# Substitutions in a minibinder against an HTH hxlR-type domain-containing protein

The target is an HTH hxlR-type domain-containing protein from Gammaproteobacteria.

Target sequence: MINVFEYRSDCPLAKTLEAIGDRWSLIIIRDLALGAKTYSELENNPEKITTNILANRLKKLTTFSIVEKTLYQERPKRYTYGLTHKGKCLIPVLLELVKWGEEHIDNECLYPAEENQSAQG

Starting binder sequence: SRERVRRVAAYVRERLGPEARAVVLEILEEVVRRGVRLTASIAGLMVALGRFLLEEERRRRAQ

Co-folded model of the target and the binder:
């Protein structure tokens, strides 16, 4: 197999994690699941991604053909990011992760002080 | 959250063909049965899944 990325092993899970195995990639994919978004829309998320991380992750996701960048305005040039078909195939996976988190993390209130309290304190 | 269950169910009934409807309804039923809260995140992903499955059905029919 010839590719530009060096995988740690032949395990499909390990290979998948090279593309999406950080704490931000799946958040970006979640935000794109309902449609294409501008860079500013992706940057303005509840998890407060920094611009350096967002730019880096969008490049990686584009390299893995999960995300595509589309020019939609020429003057000034403006782009949106959207999921490719390959990226949309991750939507069922995201749903399972969120279901797991609701059942096993939120059910124990592991983060009661963050967004569920009126006064973060 | 009962409002969200109604919205997802309406979307499924109105917008999806039989195959996609069955998939999304099964997931919705599981969420309700297991007592998992139907948060905005889960509801959004279920809508996104339904749209994706409809697109796939249309792609298959175009062949």
């Amino acid at each position: 197999m010839i590719n530009v990325f060096e995988y740690r092993s032949d395990c499909p899970l390990a290979k998948t994690l090279e593309a999406i195995g950080d704490r931000w990639s799946l958040i970006i994919i979640r935000d794109l699941a309902l449609g294409a978004k501008t860079y500013s829309e992706l940057e303005n998320n509840p998890e407060k991604i920094t611009t350096n991380i967002l730019a880096n992750r969008l490049k990686k996701l584009t390299t893995f053909s999960i995300v595509e960048k589309t020019l939609y305005q020429e003057r000034p040039k403006r782009y949106t990011y959207g999921l490719t078909h390959k990226g949309k195939c991750l939507i069922p996976v995201l749903l399972e992760l969120v279901k797991w988190g609701e059942e096993h993390i939120d059910n124990e209130c592991l983060y009661p002080a963050e967004e569920n309290q009126s006064a973060q304190g | 959250s009962r409002e969200r269950v109604r919205r997802v169910a309406a979307y499924v009934r109105e917008r999806l063909g039989p195959e996609a409807r069955a998939v999304v309804l099964e997931i919705l039923e599981e969420v309700v049965r297991r007592g998992v809260r139907l948060t905005a995140s889960i509801a959004g992903l279920m809508v996104a899944l339904g749209r994706f499955l409809l697109e796939e059905e249309r792609r298959r029919r175009a062949q």

All structures and outcomes described here come from computation rather than measurement.

Trial 1. The starting binder receives I42T and G44K in helix 3, where Ile42 rests against target Val98 and Glu102 and Gly44 grazes target Leu34. Predicted binding is improved, and this becomes the working design. Thr42 keeps the Val98 contact and hydrogen-bonds to target Glu102, while Lys44 lies against target Leu34. Either a hydroxyl beside the carboxylate or better coverage of the leucine could explain the gain.

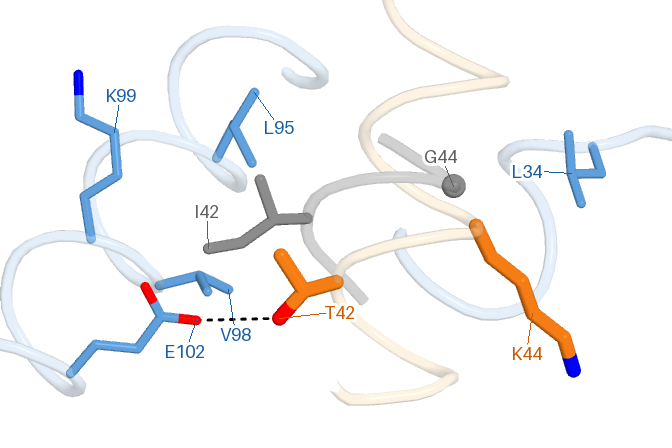
I42T and G44K near target Leu34, Val98 and Glu102, with old side chains gray, new ones orange and target residues blue. Each close-up shows one of several predicted models, with close polar atoms joined by dashes; the discussion ignores those that don't recur across predictions.

Trial 2. S41Y and A48L change binder Ser41, which skims target Arg30, and Ala48, which sits against target Ala33, Leu34 and Ile91. The result is a large predicted loss, and neither is kept. The variant cannot be placed reliably on the target. Leucine may overfill the space at position 48, although the tyrosine could also be responsible.

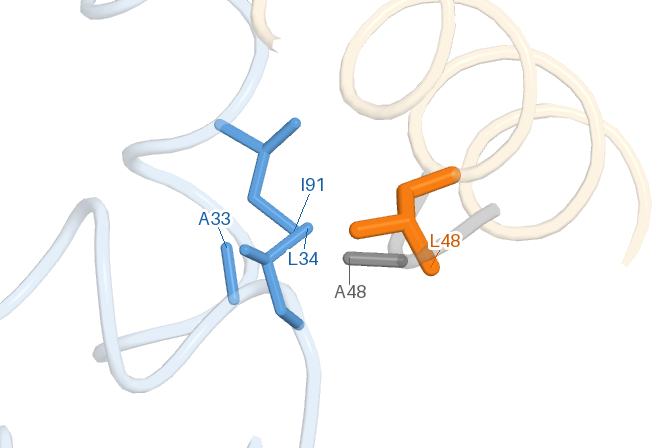
A48L beside target Ala33, Leu34 and Ile91.

Trial 3. I27L, R37L and L45Y span helix 2, the following loop and helix 3. Binder Ile27 and Arg37 lightly touch target Leu95 and Glu102, respectively, while Leu45 contacts target Arg30, Leu94 and Leu95. Computed binding goes down sharply, so the working design stands. No dependable complex emerges, possibly because tyrosine is too large and polar for the leucine patch.

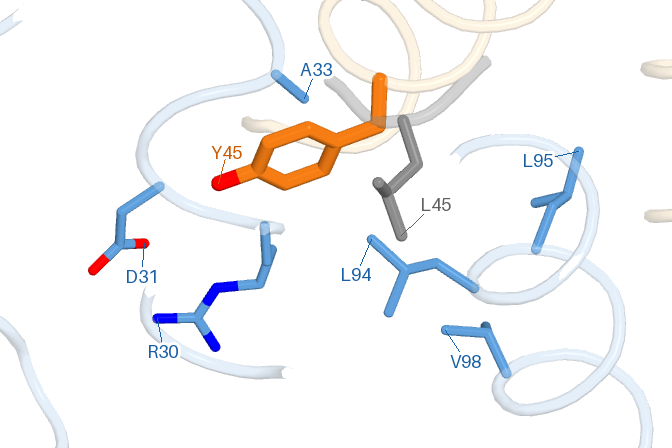
L45Y overlaid on the earlier pose, near target Arg30, Leu94 and Leu95.

Trial 4. S41L, K44V and F52M alter helix 3. Ser41 brushes target Arg30, Lys44 covers target Leu34, and Phe52 lies against target Lys88 and Cys89. The set is expected to reduce affinity greatly and is dropped. Its binding geometry is uncertain, but losing the flat aromatic surface of Phe52 or the reach of Lys44 may contribute.

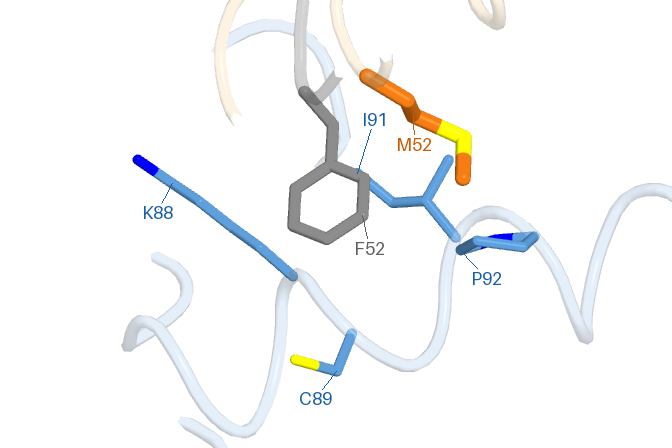
F52M overlaid on the earlier pose, near target Lys88, Cys89, Ile91 and Pro92.

Trial 5. The substitutions are V31Y, V36I and S41E. Val31 in helix 2 has no lasting contact, loop residue Val36 meets target Glu102, and Ser41 grazes target Arg30. A predicted gain carries all three into the working design. Tyr31 lies against target Glu102 and hydrogen-bonds to it, and Ile36 preserves the loop contact. Glu41 forms a salt bridge with target Arg30. The new polar pairings plausibly outweigh repulsion between Glu41 and nearby target Asp31.

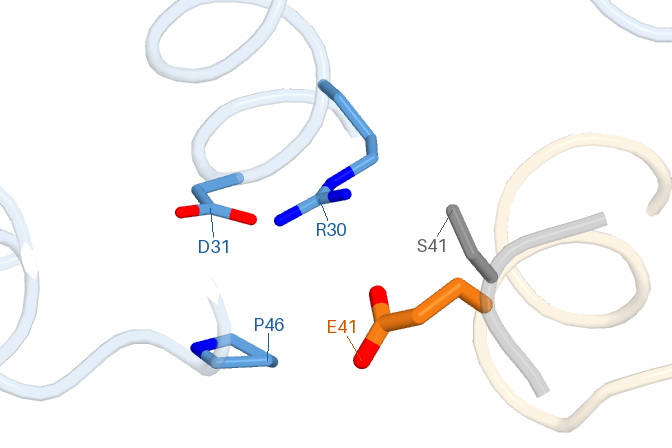
S41E with target Arg30, Asp31 and Pro46.

Trial 6. Y31V and R51E replace binder Tyr31, hydrogen-bonded to target Glu102, and Arg51, which leans on target Leu34 from helix 3. Predicted binding is strongly reduced, and the pair is discarded. Neither new residue holds a contact, and binder Leu45 leaves target Arg30. The shorter side chains probably cannot reach the former partners.

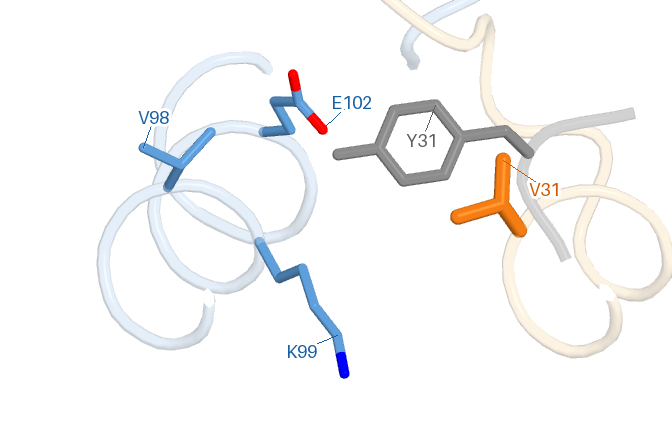
Y31V with target Val98, Lys99 and Glu102.

Trial 7. E29R and E30R in helix 2 accompany L49Y in helix 3. Binder Glu29 has no persistent partner, Glu30 skims target Lys99, and Leu49 contacts target Pro92. Computed binding falls steeply, leaving the working design unchanged. Tyr49 spreads over target Ile91, Pro92 and Leu95, but the binder shifts, and its Arg30 only brushes target Pro92 and Glu96. Tyr31 and Ile36 lose target Glu102, and binder Arg34 approaches the like-charged target Lys99. The added positive charge may displace helix 2.

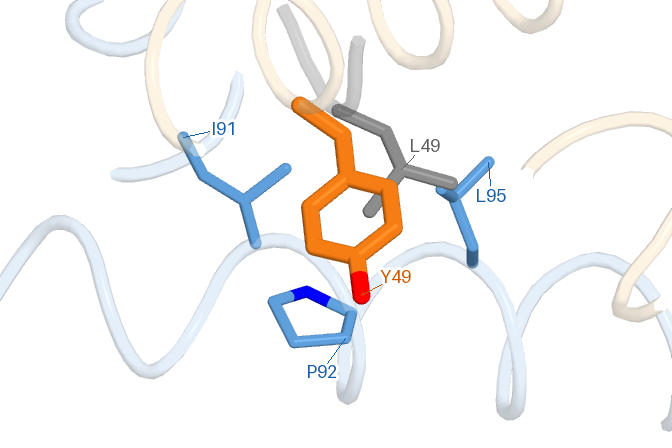
L49Y with target Ile91, Pro92 and Leu95.

Trial 8. E30R and L49Y return, now with V23A in helix 2. Binder Val23 makes no stable contact, while Glu30 and Leu49 adjoin target Lys99 and Pro92 as before. Computed binding goes up, and the variant becomes the working design. Binder Arg30 lies along target Lys99 and forms salt bridges with target Glu102 and Glu103, and Tyr49 covers target Ile91, Pro92 and Leu95. These additions apparently outweigh the loss of the Glu41 salt bridge and some packing by binder Leu45 and Met46. The contrast with trial 7 implicates E29R, V23A or both, although neither position directly engages the target.

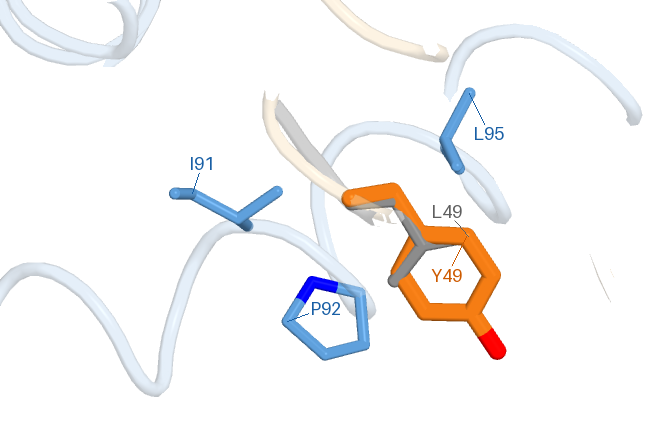
L49Y beside target Ile91, Pro92 and Leu95.

Trial 9. R37K and E41A change binder Arg37, marginally touching target Glu102, and Glu41, still resting against target Arg30. A large predicted loss rules out the pair. Lys37 remains marginal, Ala41 has no steady partner, and binder Arg30 loses its salt bridges. Removing an acid beside the target arginine may be costly, though the local contacts do not explain the effect on helix 2.

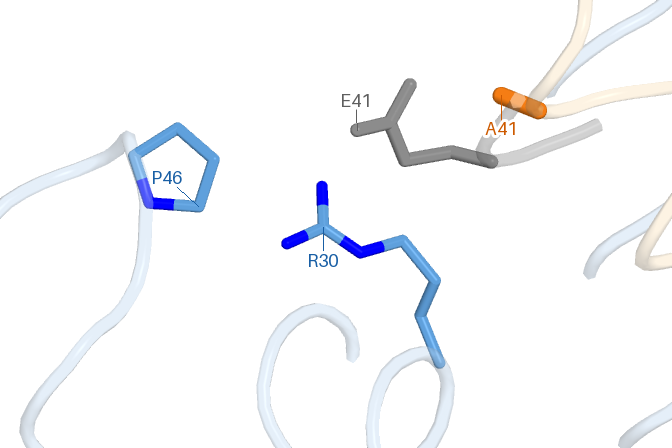
E41A with target Arg30 and Pro46.

Trial 10. E41A is combined with R51K and E55K in helix 3. Glu41 contacts target Arg30, Arg51 hydrogen-bonds to the backbone of target Leu34, and Glu55 pairs with target Lys88. Predicted binding is much reduced, and none is retained. No trustworthy pose is obtained. One plausible cause is that Lys55 turns attraction to the target lysine into repulsion.

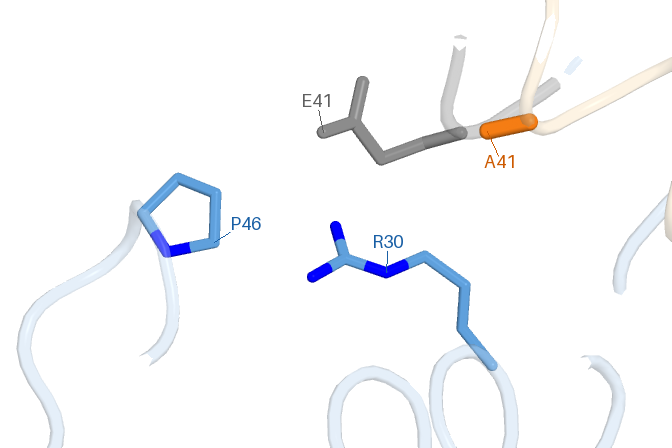
E41A near target Arg30 and Pro46.

Trial 11. M46A, A48L and R51K alter the middle of helix 3. Met46 grazes target Leu95, Ala48 nestles among target Ala33, Leu34 and Ile91, and Arg51 bonds to the target backbone. These substitutions are expected to reduce affinity substantially and are set aside. The binder's placement is unresolved, as in trial 2. Both trials fit crowding by Leu48, but neither isolates it.

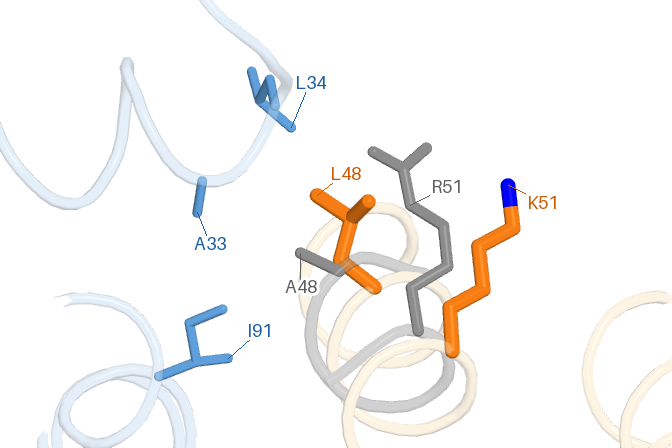
A48L and R51K with target Ala33, Leu34 and Ile91.

Trial 12. The binder receives T42H, K44I and L45F. Thr42 now only brushes target Val98 and Glu102, Lys44 covers target Leu34, and Leu45 meets target Leu94 and Leu95. Computed binding drops far below that of the working design, which is kept. The new contacts cannot be assigned reliably. As in trial 3, a ring at position 45 may fit poorly.

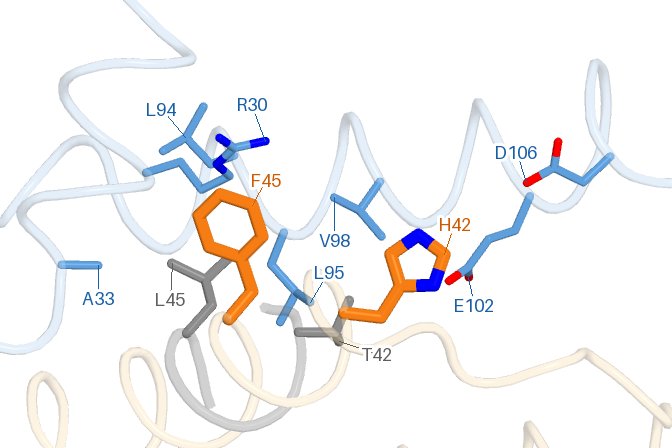
L45F and T42H with target Leu94, Leu95, Val98 and Glu102.

Trial 13. R30H, Y31I and Y49V replace binder Arg30 and Tyr31, which both engage target Glu102, and Tyr49, which spans target Ile91, Pro92 and Leu95. The predicted loss is large, and the set is rejected. His30 holds no contact, Ile31 scarcely reaches target Glu102, and Val49 misses target Pro92. Lost salt bridges and hydrogen bonding probably outweigh new packing between binder Ile27 and target Leu95.

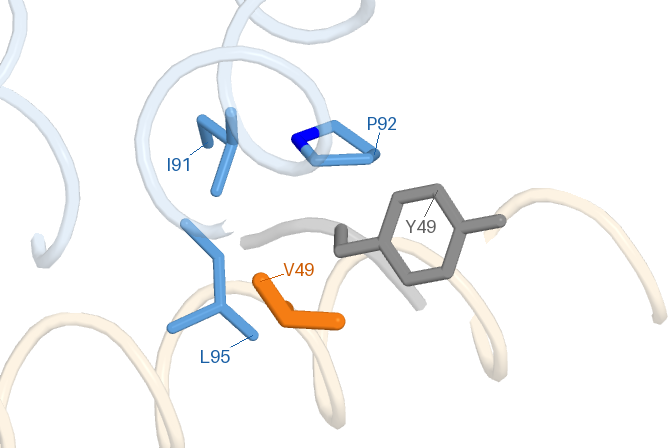
Y49V with target Ile91, Pro92 and Leu95.

Trial 14. A23K accompanies the reversions R30E and K44G. Binder Ala23 has no regular contact, binder Arg30 bridges target Glu102 and Glu103, and Lys44 touches target Leu34. Predicted binding is greatly reduced, so the working design stays. Glu30 finds no partner, Gly44 only skims the leucine, and the binder shifts, taking Tyr31 and Ile36 off target Glu102. An acid at position 30 likely suits this acidic patch less well than arginine.

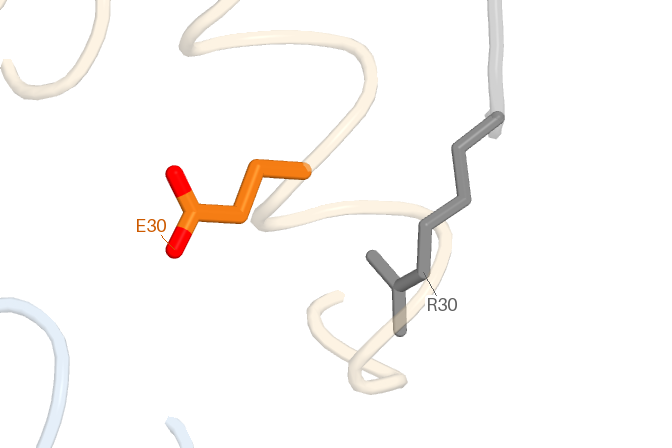
R30E, with the earlier binder overlaid on the new pose and no target residue near enough to draw.

Trial 15. R37K, F52I and R59N change the loop and the end of helix 3. Arg37 brushes target Glu102, Phe52 covers target Lys88, Cys89 and Pro92, and Arg59 hydrogen-bonds to target His85. Computed binding goes down markedly, and the variant is dropped. Ile52 contacts target Lys88 and Ile91, while Asn59 disengages. The pose moves, restoring the Glu41 salt bridge but breaking the polar bonds of binder Arg30 and Tyr31. Shorter side chains may anchor helix 3 less well.

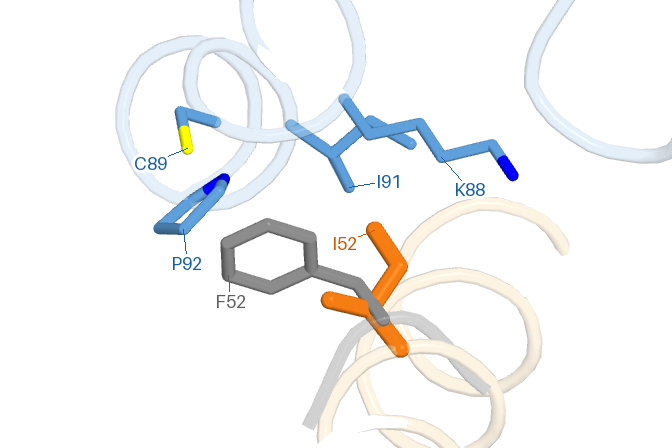
F52I with target Lys88, Cys89, Ile91 and Pro92.

Trial 16. Y31R, R34N and F52E replace Tyr31, bonded to target Glu102, Arg34, paired with target Glu103, and Phe52, lying over target Lys88, Cys89 and Pro92. A large predicted loss follows, and none is adopted. Arg31 and Glu52 form salt bridges with target Glu102 and Lys88, but binder Arg30 and Glu55 lose theirs to those same residues, and Asn34 is unpaired. The new charges seem to compete for partners while sacrificing aromatic packing.

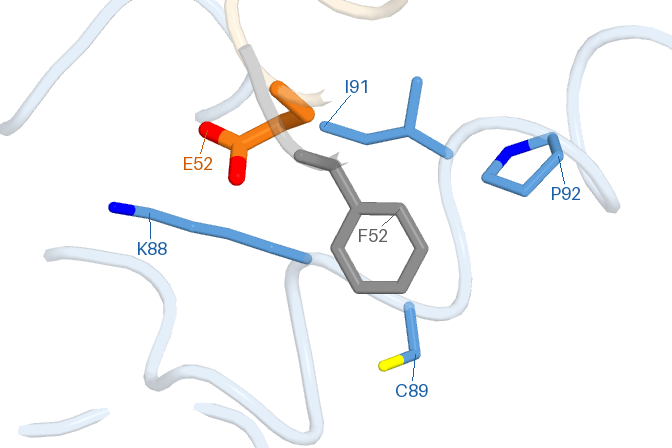
F52E with target Lys88, Cys89, Ile91 and Pro92.

Trial 17. E41K, K44E and F52V alter binder contacts with target Arg30, Leu34 and the Lys88 region, respectively. The combination is expected to reduce affinity severely and is not kept. Lys41 faces the like-charged target Arg30, Glu44 still meets target Leu34, and Val52 retains only target Lys88. The binder shifts, and its Arg30 and Tyr31 lose their polar bonds. Repulsion and reduced packing probably both contribute.

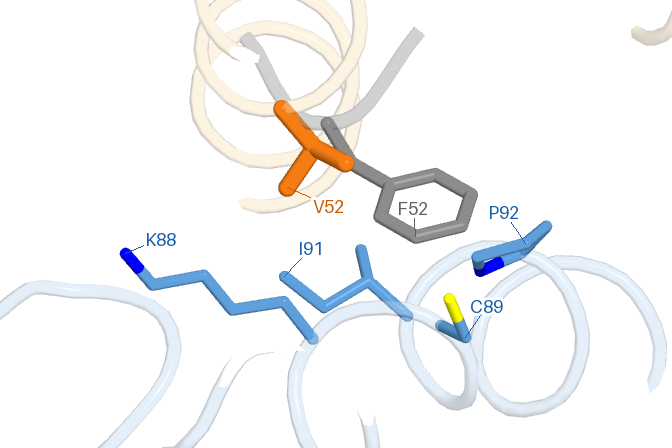
F52V with target Lys88, Cys89, Ile91 and Pro92.

Trial 18. The substitutions are Y31R, K44M and Y49M. Tyr31 bonds to target Glu102, Lys44 touches target Leu34, and Tyr49 covers target Ile91, Pro92 and Leu95. Predicted binding is sharply reduced, and the working design stands. Arg31 forms a salt bridge with target Glu102, both methionines keep the earlier partners, and Met44 also reaches target Arg30. These contacts do not explain the loss, although exchanging rigid rings for flexible chains may carry a cost.

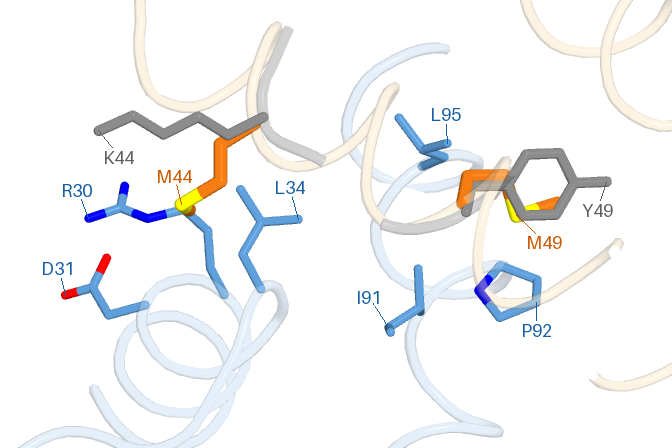
Y49M and K44M with target Arg30, Leu34, Ile91, Pro92 and Leu95.

The best design is that of trial 8, with a confidently modelled interface and a large predicted gain over the start. It carries V23A, E30R, V31Y, V36I, S41E, I42T, G44K and L49Y.

Final binder sequence: SRERVRRVAAYVRERLGPEARAAVLEILERYVRRGIRLTAETAKLMVAYGRFLLEEERRRRAQ

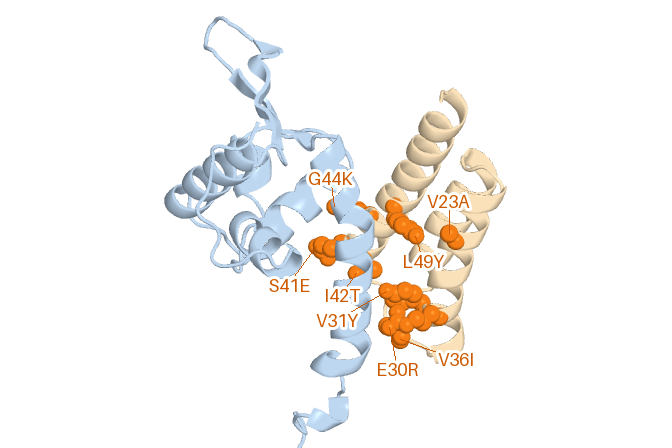
The final complex, with the target pale blue, the binder pale orange and side chains that differ from the start as orange spheres.

The predictions favor a binder whose helix 3 fits closely over the target's nonpolar surface. This means leucine at 45 against target Leu94 and Leu95, a small residue at 48 beside target Ala33, Leu34 and Ile91, and aromatic rings at 49 and 52 around target Pro92. Long side chains at 44 and 51 reach target Leu34.

Around this core, they favor complementary polar groups. Binder Arg30, Tyr31 and Arg34 engage target Glu102 and Glu103, with Ile36 packed alongside. Glutamates at 41 and 55 face target Arg30 and Lys88, and binder Glu56 and Arg59 hydrogen-bond to target His85. The changes to avoid appear to be extra bulk at 45 or 48, loss of the rings at 31, 49 or 52, and reversal of these matched charges. Because every trial combines substitutions, each single-position preference remains an inference.